# Editing a minibinder against a bacterial DUF86 protein

A phenylalanine sits on a helix of our target, a bacterial DUF86 domain-containing protein, at a site that mixes hydrophobic side chains with negatively charged aspartates. Facing it is a 78-residue minibinder.

Target sequence: MLPSLKNDLMYLLNILECIEKIILYSADCAGAEDFFEKNEQMNFNATLNLLTNIGENVGKISKELKQIYSDVDWSLIKSFRNRVVHDYINIDTFMVFDIITNDLKMLRGTIMNIVGIELDKGSFDTEEYEVAKKSFYYRHIKFN

Starting binder: MSKVDRYIEILERVPDTPFVRRLLDRLRAFRARSSSGSPSNAALLAFAFALRLSGGSPEGKDGLSPEVIERLRAIAHE

Computed backbone of the complex, before any changes:
């Protein structure tokens, strides 16, 4: 087993936790304006940070895993992070809300599928996965 | 011609499915916003396509052939 694959489970779980938090923070919003204003913009700002964290974790995923799942456009997912960091004020709040409410669930499904396949193959450590299921830091992930 | 205009032009020529209609509606709404051509919003749109097209639209059931998906991805990467 290549050393780089050893941490990929952690990066994928980090992405899943970010997704679930975004869904939670944007739940029950009437629209983009409601979401932007919620909790003095705390939910919106947390969501932007979580989107950058998704990109950062995608960047850490091994080349080997990305080659196996090359139908995922890892580089586009990663590149969004750079735009948020460098040009925060120009991000369209309506586009953000539209994307998190309509598209983000597709990434969740894709990541869950990868985790399941690599556990079944034995490439990911089942015991490490069971420990993660009990972790406070992954409490929002919908395991199984 | 902006990236969003090119996406719309491509999608207007594929089979008319509920998925394609919703995607066109979303893209037309993005185009109507004056910021659609800005680098930040182009990156947002590329991100949306990465999320939506990852793991594949199976066998054209959403109205998108592998050829169309590759054309959309190519524009997103420019």

Every structure and every change in binding here comes from computation, not experiment. Each candidate is an edit of the parent sequence, meaning the best design so far, and is compared with it.

1. F30Y, in the binder's second helix, gives a predicted gain. Phe30 rests against the target's Met95. Tyrosine keeps that contact, also meets Phe94 and Asp98, and hydrogen-bonds to Asp98. A ring tipped with a hydroxyl seems well matched to this spot, where hydrophobic surface borders an acid. The edit joins the parent sequence.

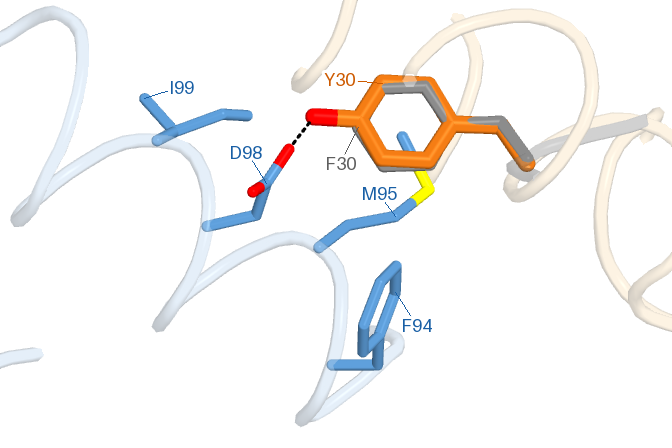
F30Y, with the old side chain in gray, the new one in orange, and the target's Phe94, Met95, Asp98 and Ile99 in blue. Here and below, any dashes link polar atoms that lie close in one sampled model; the description keeps to bonds found in a majority of the models.

2. R33H, in the following loop, is predicted to destabilize the complex. Arg33 lies against the target's Asp92 and Phe94 and forms a salt bridge with the aspartate. Histidine still touches Phe94 but offers Asp92 only a hydrogen bond, so the missing positive charge is the likely cost.

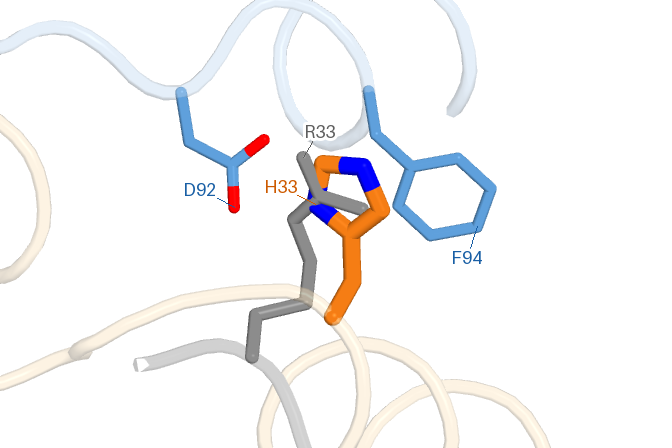
R33H beside the target's Asp92 and Phe94.

3. With Y30L, the modelled interaction gets weaker. Leucine touches the target's Met95 and Asp92, but gives up tyrosine's contacts with Phe94 and Asp98, including the hydrogen bond. Hydrophobic character alone apparently cannot replace the ring and its hydroxyl.

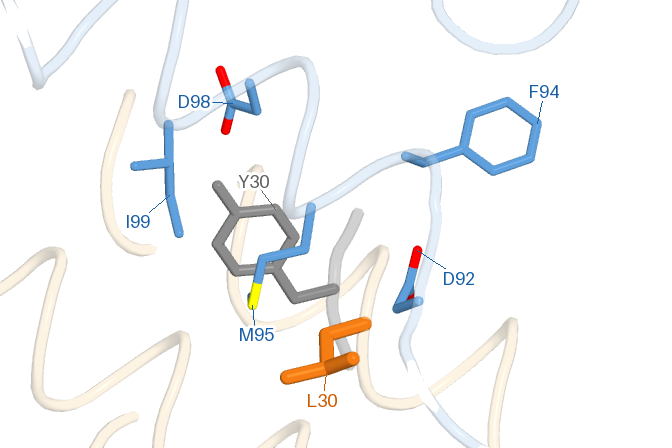
Y30L with the target's Asp92, Phe94, Met95 and Asp98.

4. H77Y, in the binder's fourth helix, brings a predicted loss. His77 hydrogen-bonds to the target's Asp73 and nestles against both it and Leu76. Tyrosine keeps a hydrogen bond to Asp73 but now leans on Ser75 and Leu76, which suggests that the larger ring fits less snugly beside the aspartate.

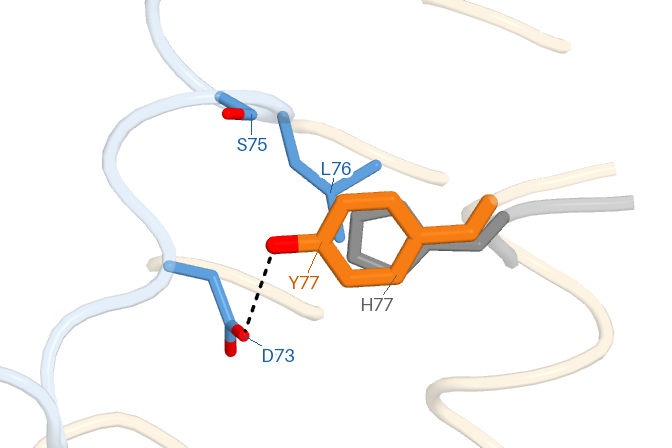
H77Y near the target's Asp73, Ser75 and Leu76.

5. H77R weakens the modelled interaction. Arginine forms a salt bridge with the target's Asp73 and stays on Leu76, which looks attractive on paper. Like tyrosine, though, it loses histidine's close packing against Asp73, so fit may matter more than charge here.

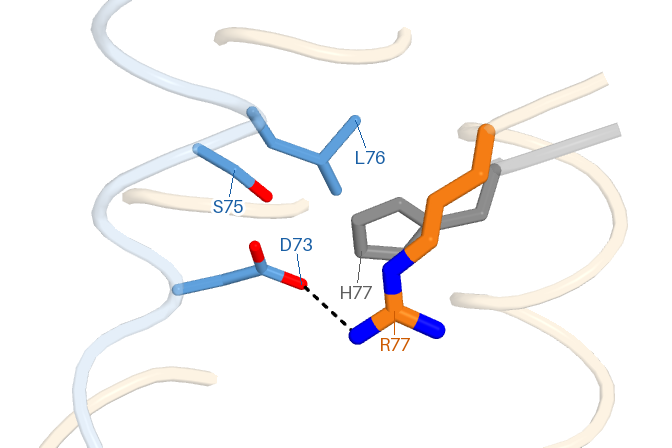
H77R with the target's Asp73, Ser75 and Leu76.

6. A46V, in the binder's third helix, produces a large predicted loss. Both side chains touch the target's Leu76, and elsewhere a hydrogen bond from the binder's Gly55 backbone to the target's Asp71 disappears. These contacts hardly explain so large an effect. Branched valine may crowd a tight spot, or suit the helix less well than alanine.

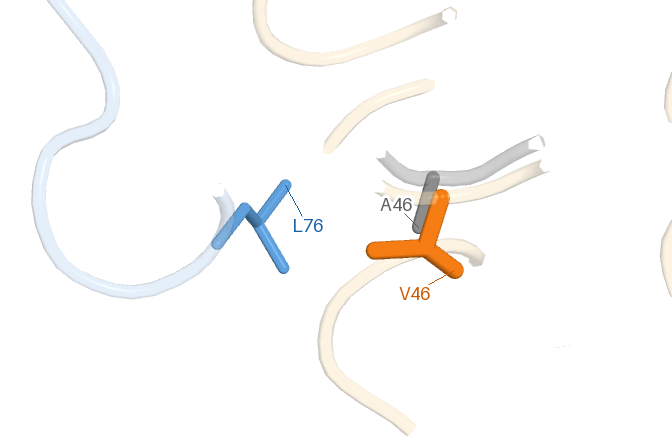
A46V next to the target's Leu76.

7. L53R, at the end of the third helix, is predicted to destabilize the complex considerably. Either residue only grazes the target's Asp71, so the effect may be indirect. The binder's Tyr30 loses touch with the target's Phe94, while its Arg52 and Gly55 lose hydrogen bonds to the target's Asn102 and Asp71, respectively. New contacts at the binder's Leu44 and Ser54 apparently do not compensate.

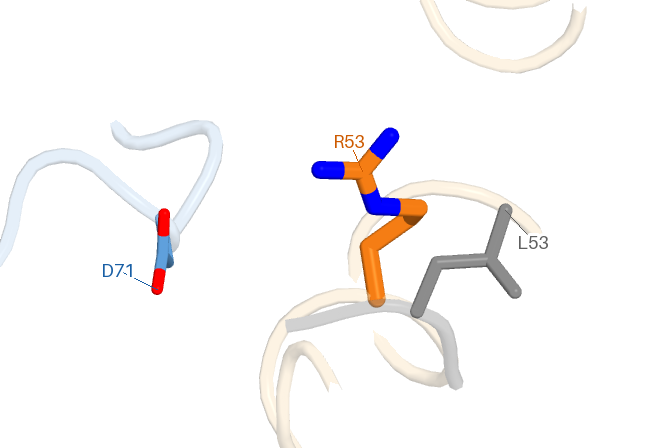
L53R and the target's Asp71.

8. With A48M, in the middle of the third helix, the modelled interaction gets stronger. Alanine and methionine both meet the target's Ile99, but the longer, flexible side chain may cover it more fully. Contacts also shift elsewhere: the binder's Leu45 reaches the target's Met95 and its Ser54 hydrogen-bonds to the target's Asp73 backbone, while its Leu51 leaves the target's Ile77. Met48 joins Tyr30 in the parent sequence.

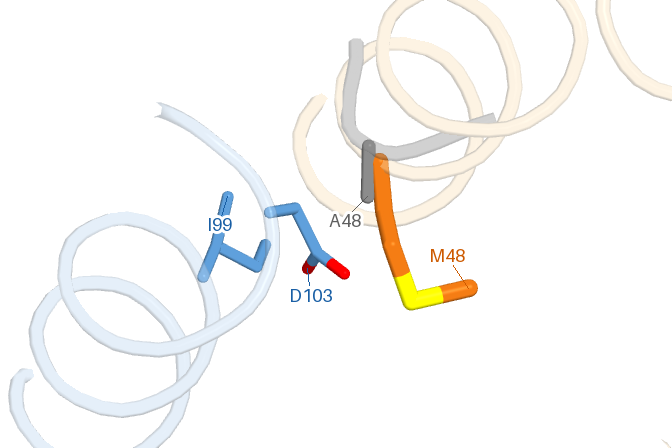
A48M with the target's Ile99 and Asp103.

9. R52Q, a turn further along that helix, leads to a predicted loss. Arg52 forms a salt bridge with the target's Asp103, hydrogen-bonds to the Asn102 backbone and lies against Met106. Glutamine retains Met106 and hydrogen-bonds to Asp103, but lacks the charge pairing and the backbone link, which probably accounts for the difference.

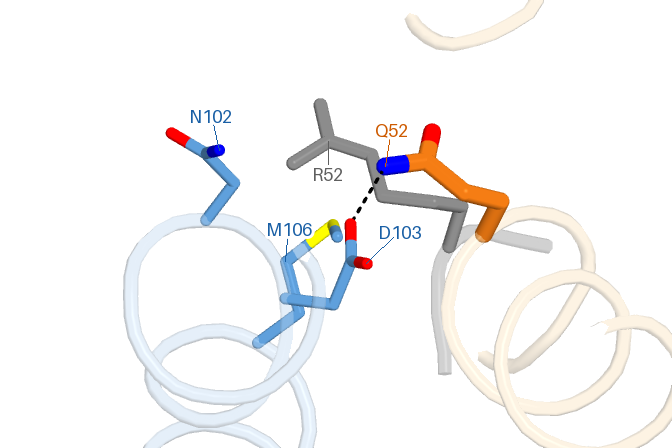
R52Q beside the target's Asn102, Asp103 and Met106.

10. S40E, early in the third helix, leaves predicted binding about the same. Ser40 touches the target's Arg83 and hydrogen-bonds to Asp87. Glutamate spreads across Arg83, Asp87 and Asn90, but puts its negative charge near that of Asp87. Added contact and repulsion may cancel, and the parent sequence keeps serine.

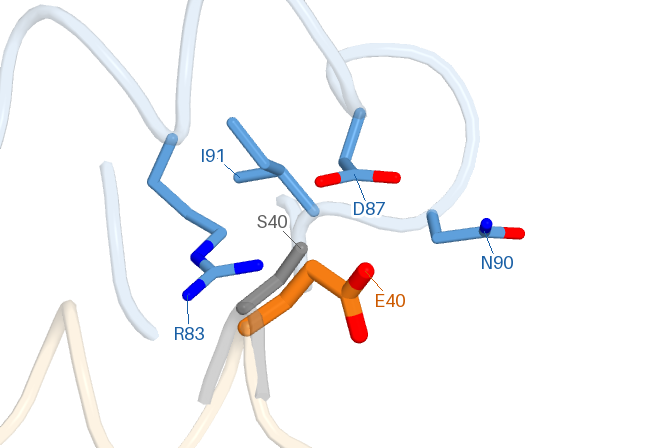
S40E among the target's Arg83, Asp87 and Asn90.

11. Y30L, now with Met48 in the binder, is again predicted to destabilize the complex. Leucine keeps the target's Met95 and trades Phe94 and Asp98 for Asp92, as before. The repeat supports the idea that tyrosine's reach and hydrogen bond matter in either background.

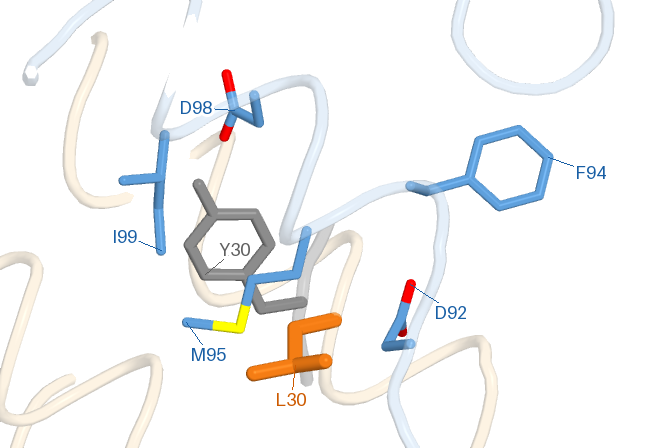
Y30L with the target's Asp92, Phe94, Met95, Asp98 and Ile99.

12. F47I, in the third helix, makes the modelled interaction weaker. Phe47 reaches a hydrophobic cluster formed by the target's Leu51, Ile77, Phe80 and Ile99. Isoleucine holds on to Phe80 alone, and is probably too short to fill the space the ring occupies.

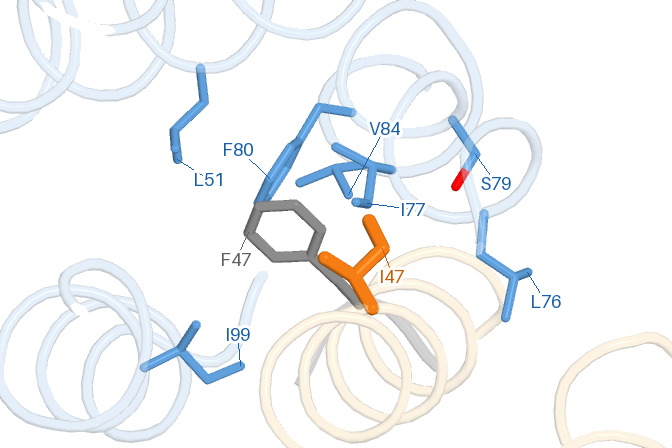
F47I amid the target's Leu51, Ile77, Phe80 and Ile99.

13. A29R, in the second helix, makes no appreciable difference to predicted binding. Ala29 has no lasting contact with the target, and arginine merely brushes the target's Phe94. The position seems peripheral, and the edit is not kept.

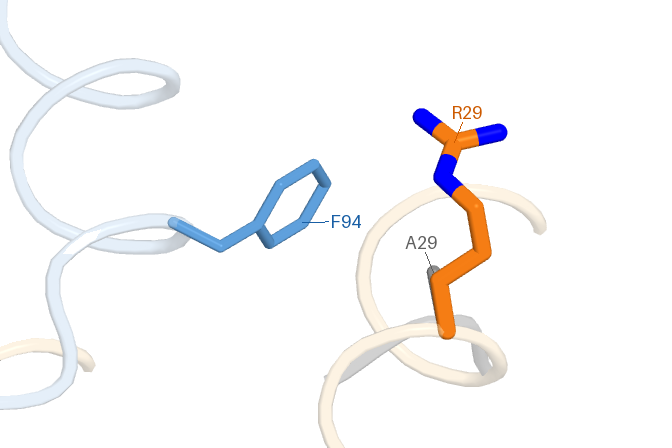
A29R and the target's Phe94.

14. E78Q, at the binder's C-terminus, is predicted to be roughly neutral. Neither glutamate nor glutamine engages the target consistently, so removing the charge presumably matters little. Glu78 stays.

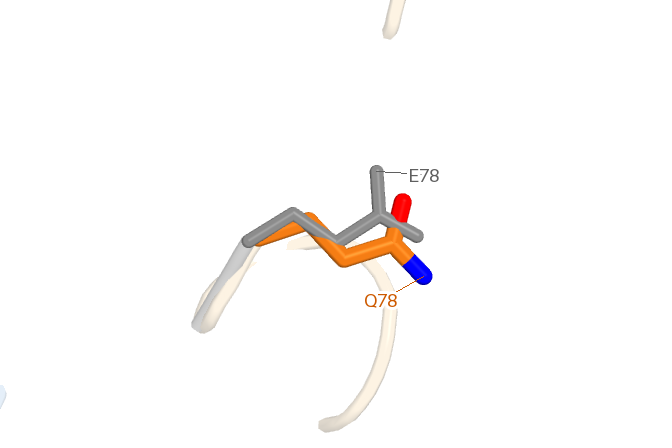
E78Q, with no target residue near enough to be shown.

15. L44R, in the third helix, causes a large predicted loss. Leu44 sits among the target's Phe80, Met95, Val96 and Ile99. With arginine those contacts vanish and the binder adopts a different pose, which leaves the new positive charge near the target's Arg83. The hydrophobic patch most likely cannot accommodate a charged group.

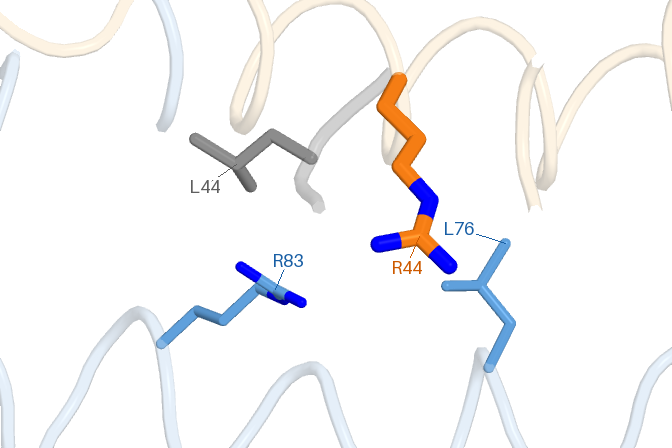
L44R, with the old binder laid onto the new pose, near the target's Leu76 and Arg83.

16. L44V is predicted to destabilize the complex. Valine preserves the contacts with the target's Phe80, Met95 and Ile99 but falls short of Val96. Taken with the arginine result, this suggests that the position needs both hydrophobic character and leucine's length.

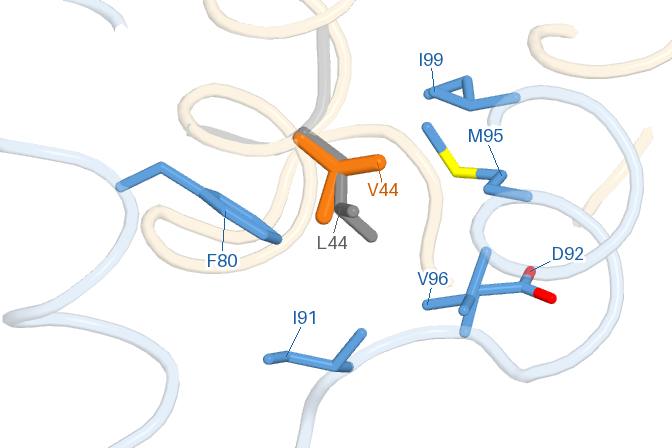
L44V among the target's Phe80, Met95, Val96 and Ile99.

17. With R33D, the modelled interaction gets much weaker. Aspartate loses arginine's hold on the target's Asp92 and Phe94, and the binder's Ser35 also loses its hydrogen bond to Asp92. The trend is consistent with electrostatics: opposite this acid, positive arginine fares best, mostly neutral histidine worse, and negative aspartate far worse.

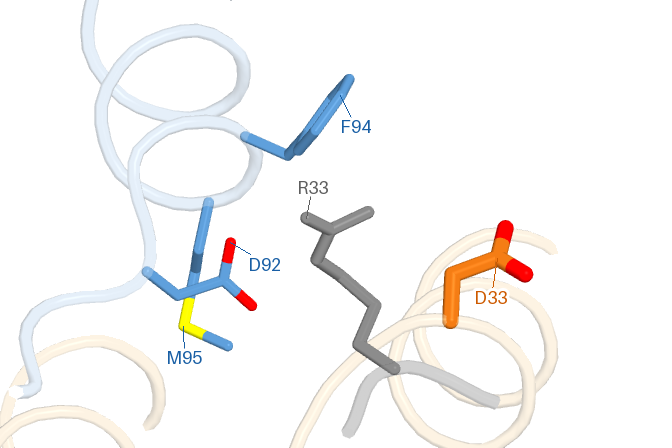
R33D near the target's Asp92, Phe94 and Met95.

18. G56A, in the loop after the third helix, leaves the modelled interaction essentially unchanged. Glycine and alanine both just skim the target's Asp71, so the added methyl group seems to find little to do. The edit is not carried forward.

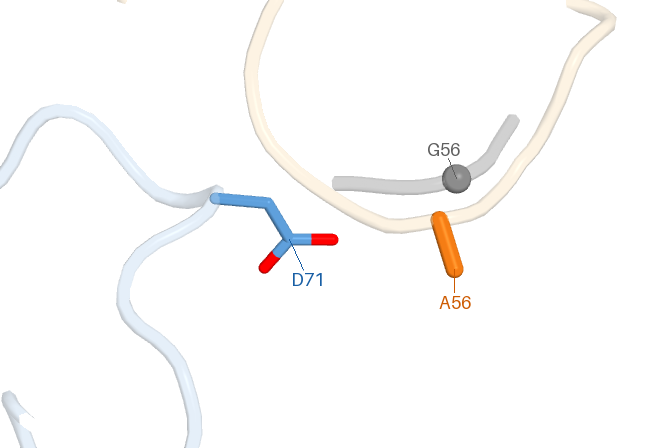
G56A beside the target's Asp71.

The best design overall is candidate 8, which carries F30Y and A48M and shows a large predicted gain over the starting binder, with a confidently modelled interface.

Final binder: MSKVDRYIEILERVPDTPFVRRLLDRLRAYRARSSSGSPSNAALLAFMFALRLSGGSPEGKDGLSPEVIERLRAIAHE

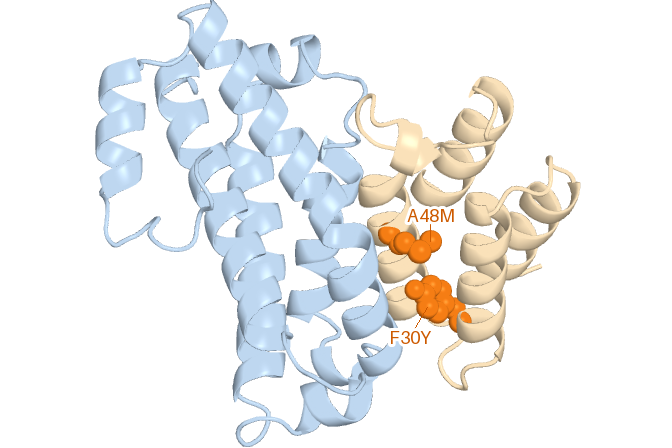
The final complex, with the target in pale blue, the binder in pale orange, and the side chains from F30Y and A48M as orange spheres.

Against this target, the predictions favor a hydrophobic helix face with polar partners around it. On the binder's third helix, that means leucine at 44 and an aromatic ring at 47 against the target's Phe80 and Ile99, methionine at 48 over Ile99, and a small alanine at 46 beside Leu76. Around that core, they favor side chains matched to the target's aspartates: the binder's Arg33 and Arg52 for salt bridges with Asp92 and Asp103, and its Tyr30 and His77 for packing and hydrogen bonds with Asp98 and Asp73.

The edits tried at binder positions 29, 40, 56 and 78 make little predicted difference. The predictions argue against shortening the core side chains at 44 and 47, against removing the positive charges at 33 and 52, and most strongly against arginine at 44 or 53, valine at 46, and an acid at 33.